# Nanobody design against a bacterial response regulator

Target, a bacterial response regulator or one domain of it: MTEPIKILIVDDEEDFCFFVHKNLTNTGKFEVYVATNGKYGLELAQTKKPDMILLDLIMPDMSGDEVAQALKNNSETENIPITFLTALVTREDSSDGVMKKIGEKYFIAKPVRTLELVGAIVERLEGC

Starting nanobody, numbered sequentially like the target: QVQLVESGGGLVQAGGSLRLSCAASGRTLSKYNMGWFRQAPGKEREFVAVVLAFGGLTDYAHSVKGRFTISRDNAKNTVYLQMNSLKPEDTAVYYCAVARYSPYLSRADYWGQGTQVTVSS

Backbone model:
């Protein structure tokens, strides 16, 4: 009787969003929402109340930092955990799913394998 | 003190099957990812299969996919590797490994001592 974990991905790369949506959905453990821009991401965060947001840093119009700030400034979304999933952070060789905390922010480097992403999601949610 | 003990290895002809078991003692491993590595003589230890604590999700090395099946029994604190359609290339010492946060066990917390699998042609 375990409800699926609700994930919102906010990332302007449509092919990446499609593969993440497909791969996480196919596990049977996640319900995935996709926004390909920051404004729609903010709308879905409020209407769908996801358990976690996967957020790219580099997007046209509204950057991931701007999306994260807007989420924290809205009382209805301020407590939703955010993990940045981005090509701007390098991964160490042989590391396979340890989410990194830099300052107050959590990061996962792209590219990421499905079980690495699942492991990072679970780890992030246990820390909450 | 955590101990991982592999069993079920042995000699088998090509095309045959074996089932490896790894029983854990000293700690309940229900929240751990569990899996198998193998090491042939003169080669580096290589990943074979993993089953996550979360959702029982699995993944396999390309060389064994479709032939090997990993499973776990949390009540028995045990992970299994069903090996079908065995080839001489599968000959190796097979090691059980577990990790709390490493989905591909690259940073395993505990290792077994290994069990020999030998596949004759």

Nothing here has been measured: all structures and all effects on binding are model predictions.

## L52I + T58Y + S106Y

Our calculations indicate that L52I + T58Y + S106Y strongly disfavors complex formation relative to the starting design. In CDR3, the binder's S106 donates a hydrogen bond to the target's D96, which the much longer tyrosine only grazes. In CDR2, I52 keeps contact with target L115 and adds V118, while position 58 stays on the fringe of L115. The lost hydrogen bond is the likeliest cost, though the changes are not tested separately.

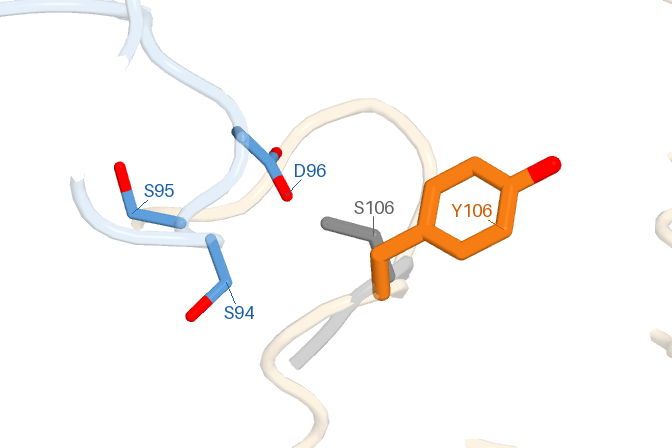
S106Y beside target S94, S95 and D96, with the old side chain gray, the new one orange and target residues blue. Throughout, dashed lines are the polar contacts of just the one model drawn; the text goes by what most predictions agree on, which may be fewer bonds.

## R100G + Y101H + Y104F

R100G + Y101H + Y104F is predicted to make binding far weaker than in the starting design. All three changes are in CDR3, where R100 forms a salt bridge with target E126, Y101 hydrogen-bonds to the same glutamate, and Y104 lies against target D96, R113, L115 and E116. Glycine removes the positive charge, histidine shortens the reach at 101, and phenylalanine drops the hydroxyl at 104. The variant cannot be placed reliably on the target, so its new contacts are unknown.

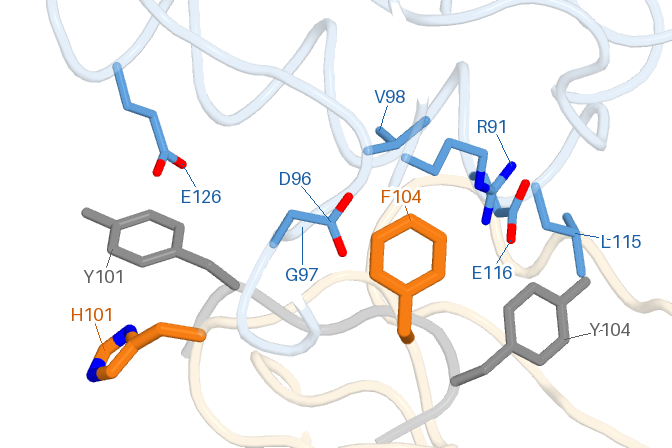
Y104F and Y101H, with target residues including D96, L115, E116 and E126.

## Y101I + Y104V

Incorporating Y101I + Y104V is expected to reduce affinity sharply. The binder's Y101 rests against target E123 as well as bonding to E126, and Y104 spans a broad patch around target L115. Short, branched side chains probably cannot cover what the two rings do. No dependable pose emerges, and the starting design remains the best so far.

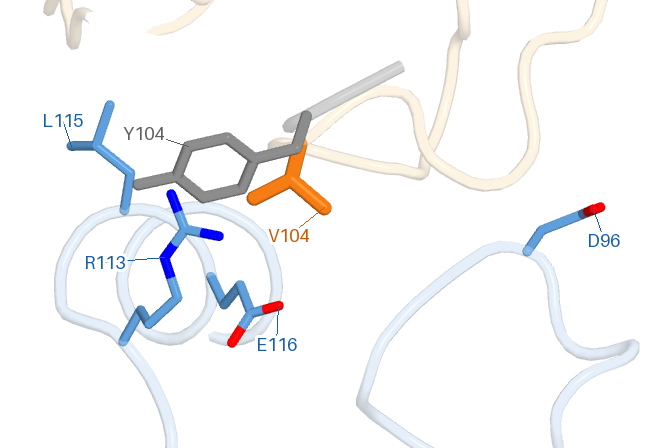
Y104V near target D96, R113, L115 and E116.

## S102N + P103A

The calculations indicate that S102N + P103A heavily disfavors the complex. The binder's S102 hydrogen-bonds to target D96, and P103 sits against D96 and L115. Asparagine moves the polar group farther out, while alanine gives up proline's ring and its restraint on the backbone. A looser CDR3 is one possible explanation, but the variant's position is too uncertain to confirm it.

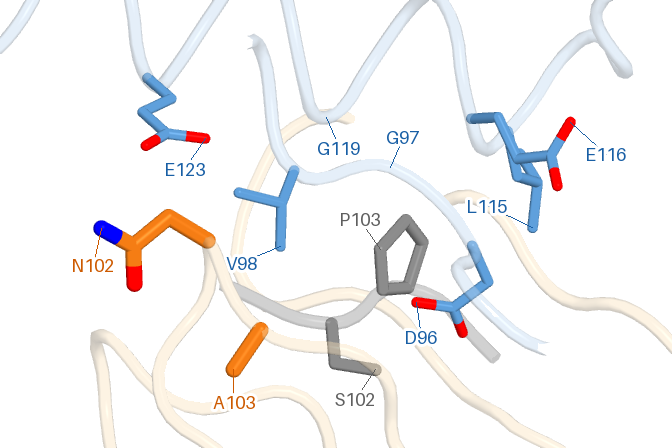
S102N and P103A laid onto the earlier design's pose, near target D96, L115 and E116.

## L52M + S102L

L52M + S102L makes predicted binding stronger, and this variant becomes the best design so far. The binder's L52 contacts target L115, whereas the longer, flexible methionine reaches both L115 and V118, a nonpolar helix surface that suits its chemistry. L102 trades serine's hydrogen bond with target D96 for side-chain packing against it, and binder D59 slips away from L115.

That hydrogen bond is evidently dispensable in the model. Fuller nonpolar contact may explain the gain, but I52 also reaches V118 in a much poorer variant, so this contact alone does not guarantee improvement.

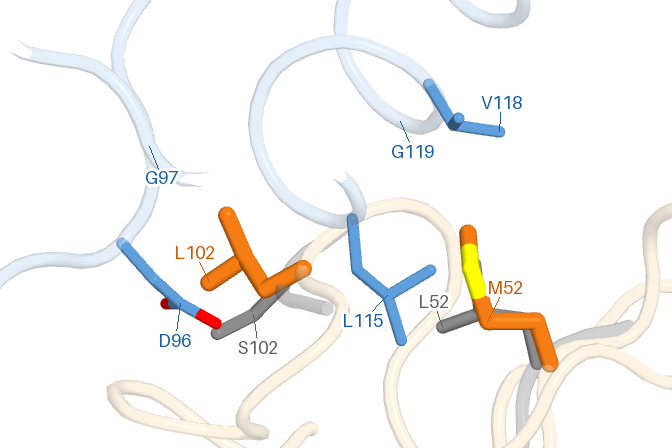
L52M and S102L, with target D96, L115 and V118.

## M52F + Y101H + Y104E

Adding M52F + Y101H + Y104E to the new best design is expected to lower affinity greatly. Phenylalanine puts a rigid ring where the binder's M52 fits against target L115 and V118, and histidine may fall short of Y101's bond to target E126. Glutamate at 104 would bring negative charge close to the target's acidic D96 and E116. Any of these could contribute, and the model finds no trustworthy pose to distinguish them.

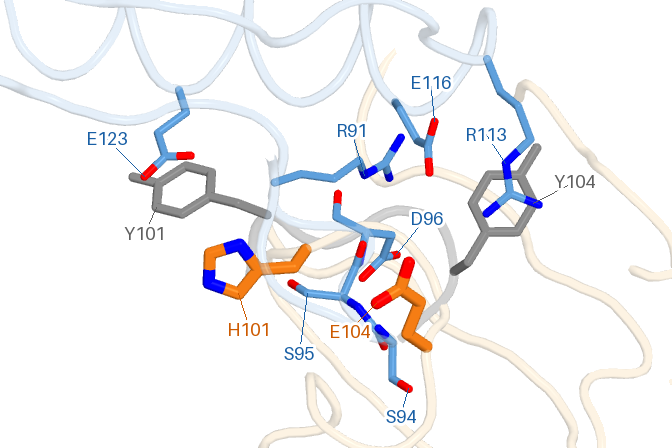
Y104E and Y101H laid onto the earlier design's pose, near target D96, R113, E116 and E123.

## M52L + G55A + S106T

Our calculations indicate that M52L + G55A + S106T disfavors complex formation compared with the best design so far. Returning to leucine at binder position 52 loses target V118. T106 keeps a hydroxyl and preserves serine's contacts with target S95 and D96, hydrogen bonds included. In CDR2, A55 meets target K29, which glycine only brushes, and binder R107 gains a salt bridge with target E92.

The lost V118 contact is the visible cost, consistent with methionine helping at 52, although replacing glycine could also strain the loop.

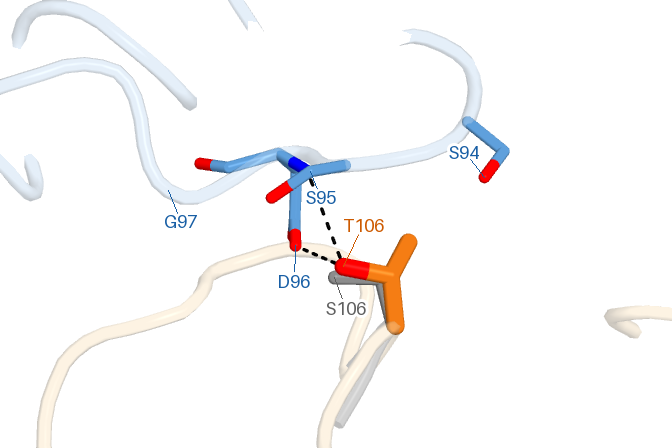
S106T beside target S94, S95, D96 and G97.

## T58L + Y104F + S106L

T58L + Y104F + S106L is predicted to make binding much weaker. The binder's T58 is peripheral, but S106 is hydrogen-bonded to both the side chain and backbone of target D96. Leucine has no hydroxyl to offer this polar loop, and F104 removes another from the ring beside target R113 and E116. These losses are plausible causes, though the variant has no well-defined placement.

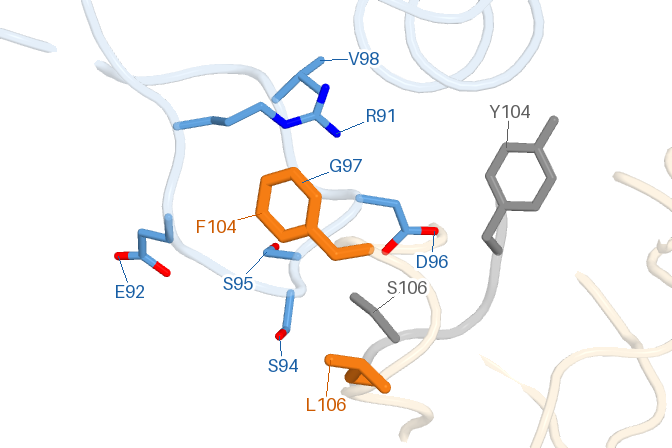
Y104F and S106L laid onto the earlier design's pose, near target S94, S95 and D96.

## D59M + Y104R

Incorporating D59M + Y104R is expected to cut affinity steeply. The binder's D59, in CDR2, has only marginal contact with target L115, which makes the loss of Y104 the more obvious suspect. Arginine might seem suited to target D96 and E116, but it would also approach R113 and replace a flat ring with a flexible chain. The model cannot settle on a pose.

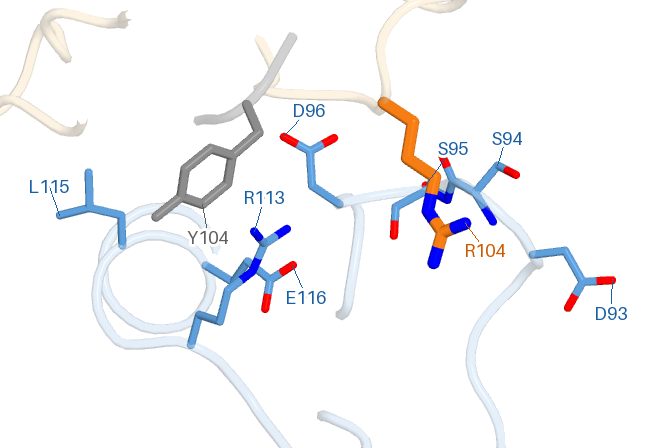
Y104R laid onto the earlier design's pose, near target D96, R113, L115 and E116.

## D59I + P103Q

The calculations show D59I + P103Q strongly disfavoring the complex. In the best design so far, P103 nestles against target D96, L115 and E116. Glutamine, like alanine, would free the backbone there, while I59 removes a charge at the edge of the site. The predicted placement is again unreliable, so a shaping role for proline remains an inference.

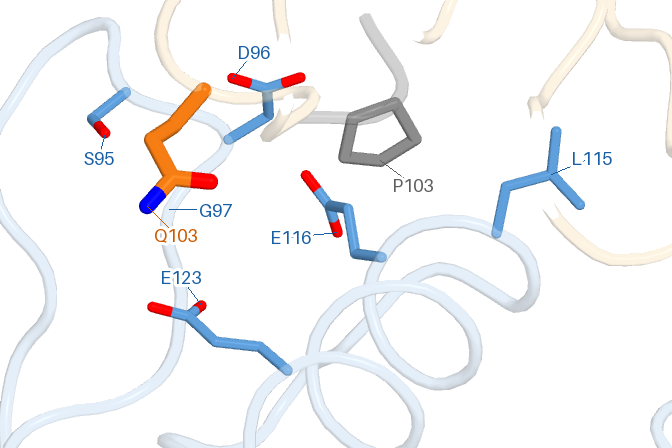
P103Q laid onto the earlier design's pose, near target D96, L115 and E116.

## M52L + P103A + Y104H

M52L + P103A + Y104H makes modelled binding far weaker. All three binder positions contact target L115, and the changes shorten the reach at 52, remove the proline ring and substitute a smaller, more polar ring at 104. Together they probably erode the cover over this leucine, but no credible pose shows how.

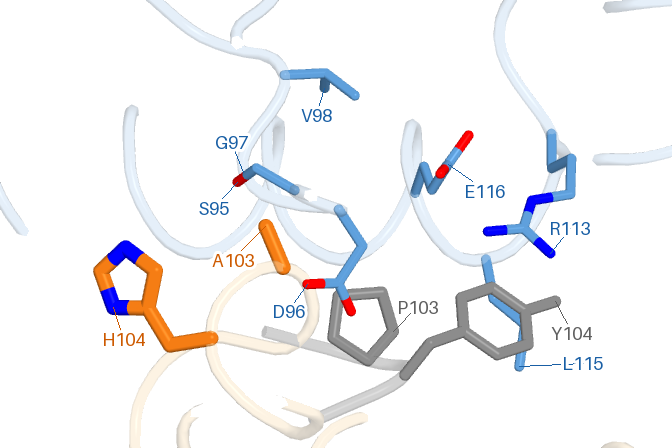
Y104H and P103A laid onto the earlier design's pose, near target D96, R113, L115 and E116.

## Y101F + L102V + L105R

Incorporating Y101F + L102V + L105R is predicted to boost affinity, giving a new best design so far with a shifted pose. Y101 is hydrogen-bonded to target E126, but F101, lacking the hydroxyl, lies against target D96 instead. Position 102 moves from D96 to target L115 and E116, where compact valine takes over surface that binder P103 vacates. Binder D59 regains contact with L115.

Binder positions 104 and 105 lose their backbone hydrogen bonds to target D96, and R105 rests against target R91. In this pose, binder R107 forms a salt bridge with D96. The new arrangement also brings like charges together, with R105 near R91 and binder D109 near D96. The gain therefore seems to come from refitting CDR3 as a whole, and no single change can be credited.

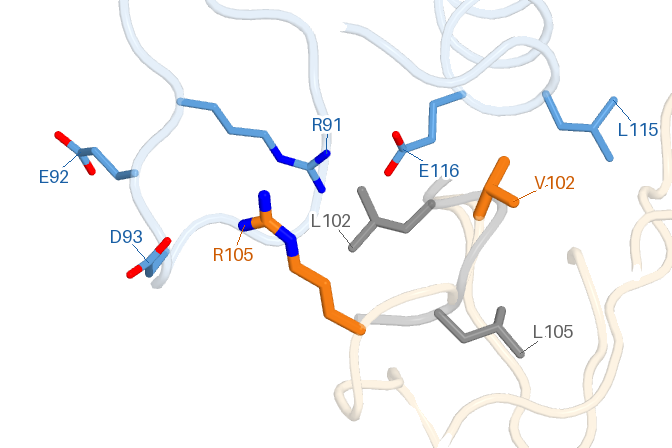
L105R and L102V, with the old binder laid onto the new pose, near target R91, L115 and E116.

## Y104L + R107A

Our calculations indicate that Y104L + R107A greatly disfavors complex formation relative to this new best design. Besides pairing with target D96, the binder's R107 contacts S94 and hydrogen-bonds to the backbone of D93 and S95. Alanine can supply neither the charge nor those bonds, and leucine is a smaller substitute for Y104 over target R113, L115 and E116. With both anchors altered, no reliable pose is found.

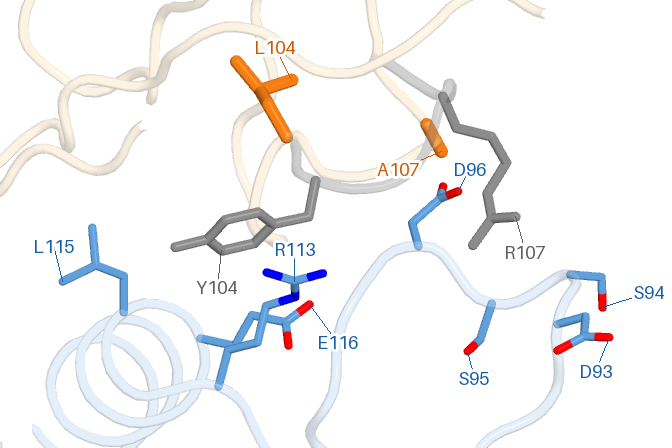
R107A and Y104L laid onto the earlier design's pose, near target D93 to D96, R113, L115 and E116.

## T58L + R100H

T58L + R100H is predicted to make binding much weaker. The binder's R100 forms a salt bridge with target E126, whereas the shorter, largely neutral histidine only skims target E123. Position 58 remains marginal. Binder F101 gains contact with target G97, and R105 pairs with target E116, but these do not compensate. The broken E126 bridge is the most likely cause.

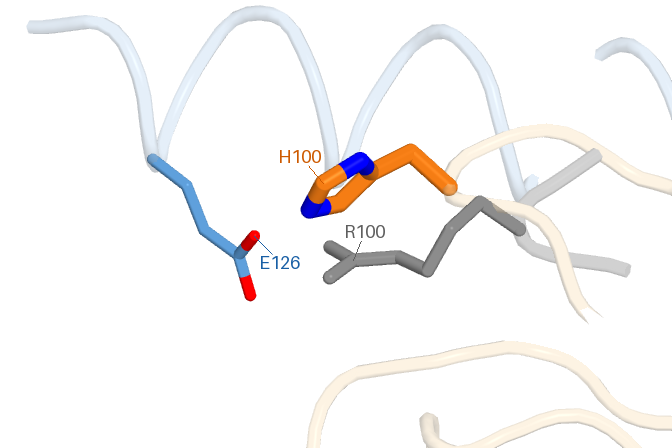
R100H beside target E126.

## M52L + F101Y + V102S

Incorporating M52L + F101Y + V102S is expected to reduce affinity markedly. It restores three starting residues, leaving only L105R. Serine offers less nonpolar surface than V102 to target L115 and E116, tyrosine adds a hydroxyl to the ring beside target D96, and leucine may again miss V118. The variant has no dependable pose, which suggests that R105 needs one or more of the accompanying changes.

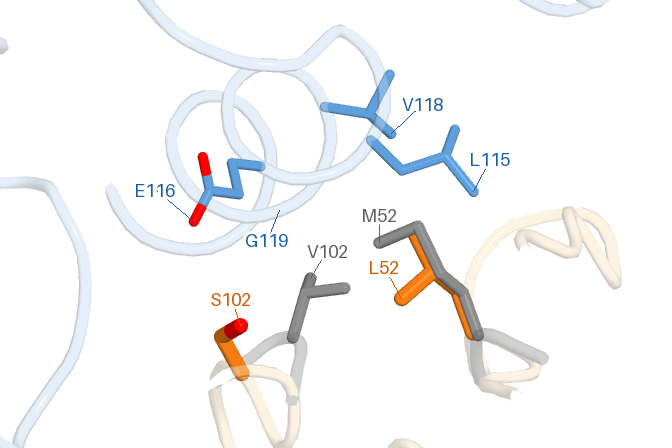
M52L and V102S near target L115, E116, V118 and G119.

## The final design

The best design overall carries L52M + Y101F + S102V + L105R. It is predicted to bind far better than the start, and its modelled interface is confident.

Final sequence: QVQLVESGGGLVQAGGSLRLSCAASGRTLSKYNMGWFRQAPGKEREFVAVVMAFGGLTDYAHSVKGRFTISRDNAKNTVYLQMNSLKPEDTAVYYCAVARFVPYRSRADYWGQGTQVTVSS

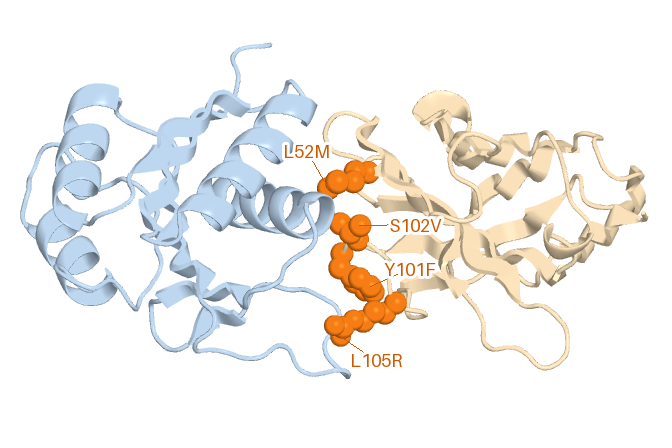
The whole final complex, with the target pale blue, the binder pale orange and side chains that differ from the start as orange spheres.

## What this target wants

The predictions favor nonpolar cover over target L115 and V118. Binder M52 and L57 contact both, while F54 extends the patch to target I5, K29, F30 and V122, although neither F54 nor L57 is varied here. In CDR3, the favored arrangement puts phenylalanine at 101 against target D96, with compact V102 and aromatic Y104 over L115 and E116.

Around this core, the predictions favor long, positive side chains, with binder R100 reaching target E126 and R107 gripping the D93 to D96 loop. R105 belongs to the favored combination, but its contact with target R91 does not explain why.

The models argue against removing those two salt bridges, replacing Y104 or P103, and putting bulky residues in place of S106. Every variant that replaces Y104 loses a reliable pose, and the case for proline comes only from before the pose shift. Because changes always come in groups, these cautions apply most firmly to the combinations tried.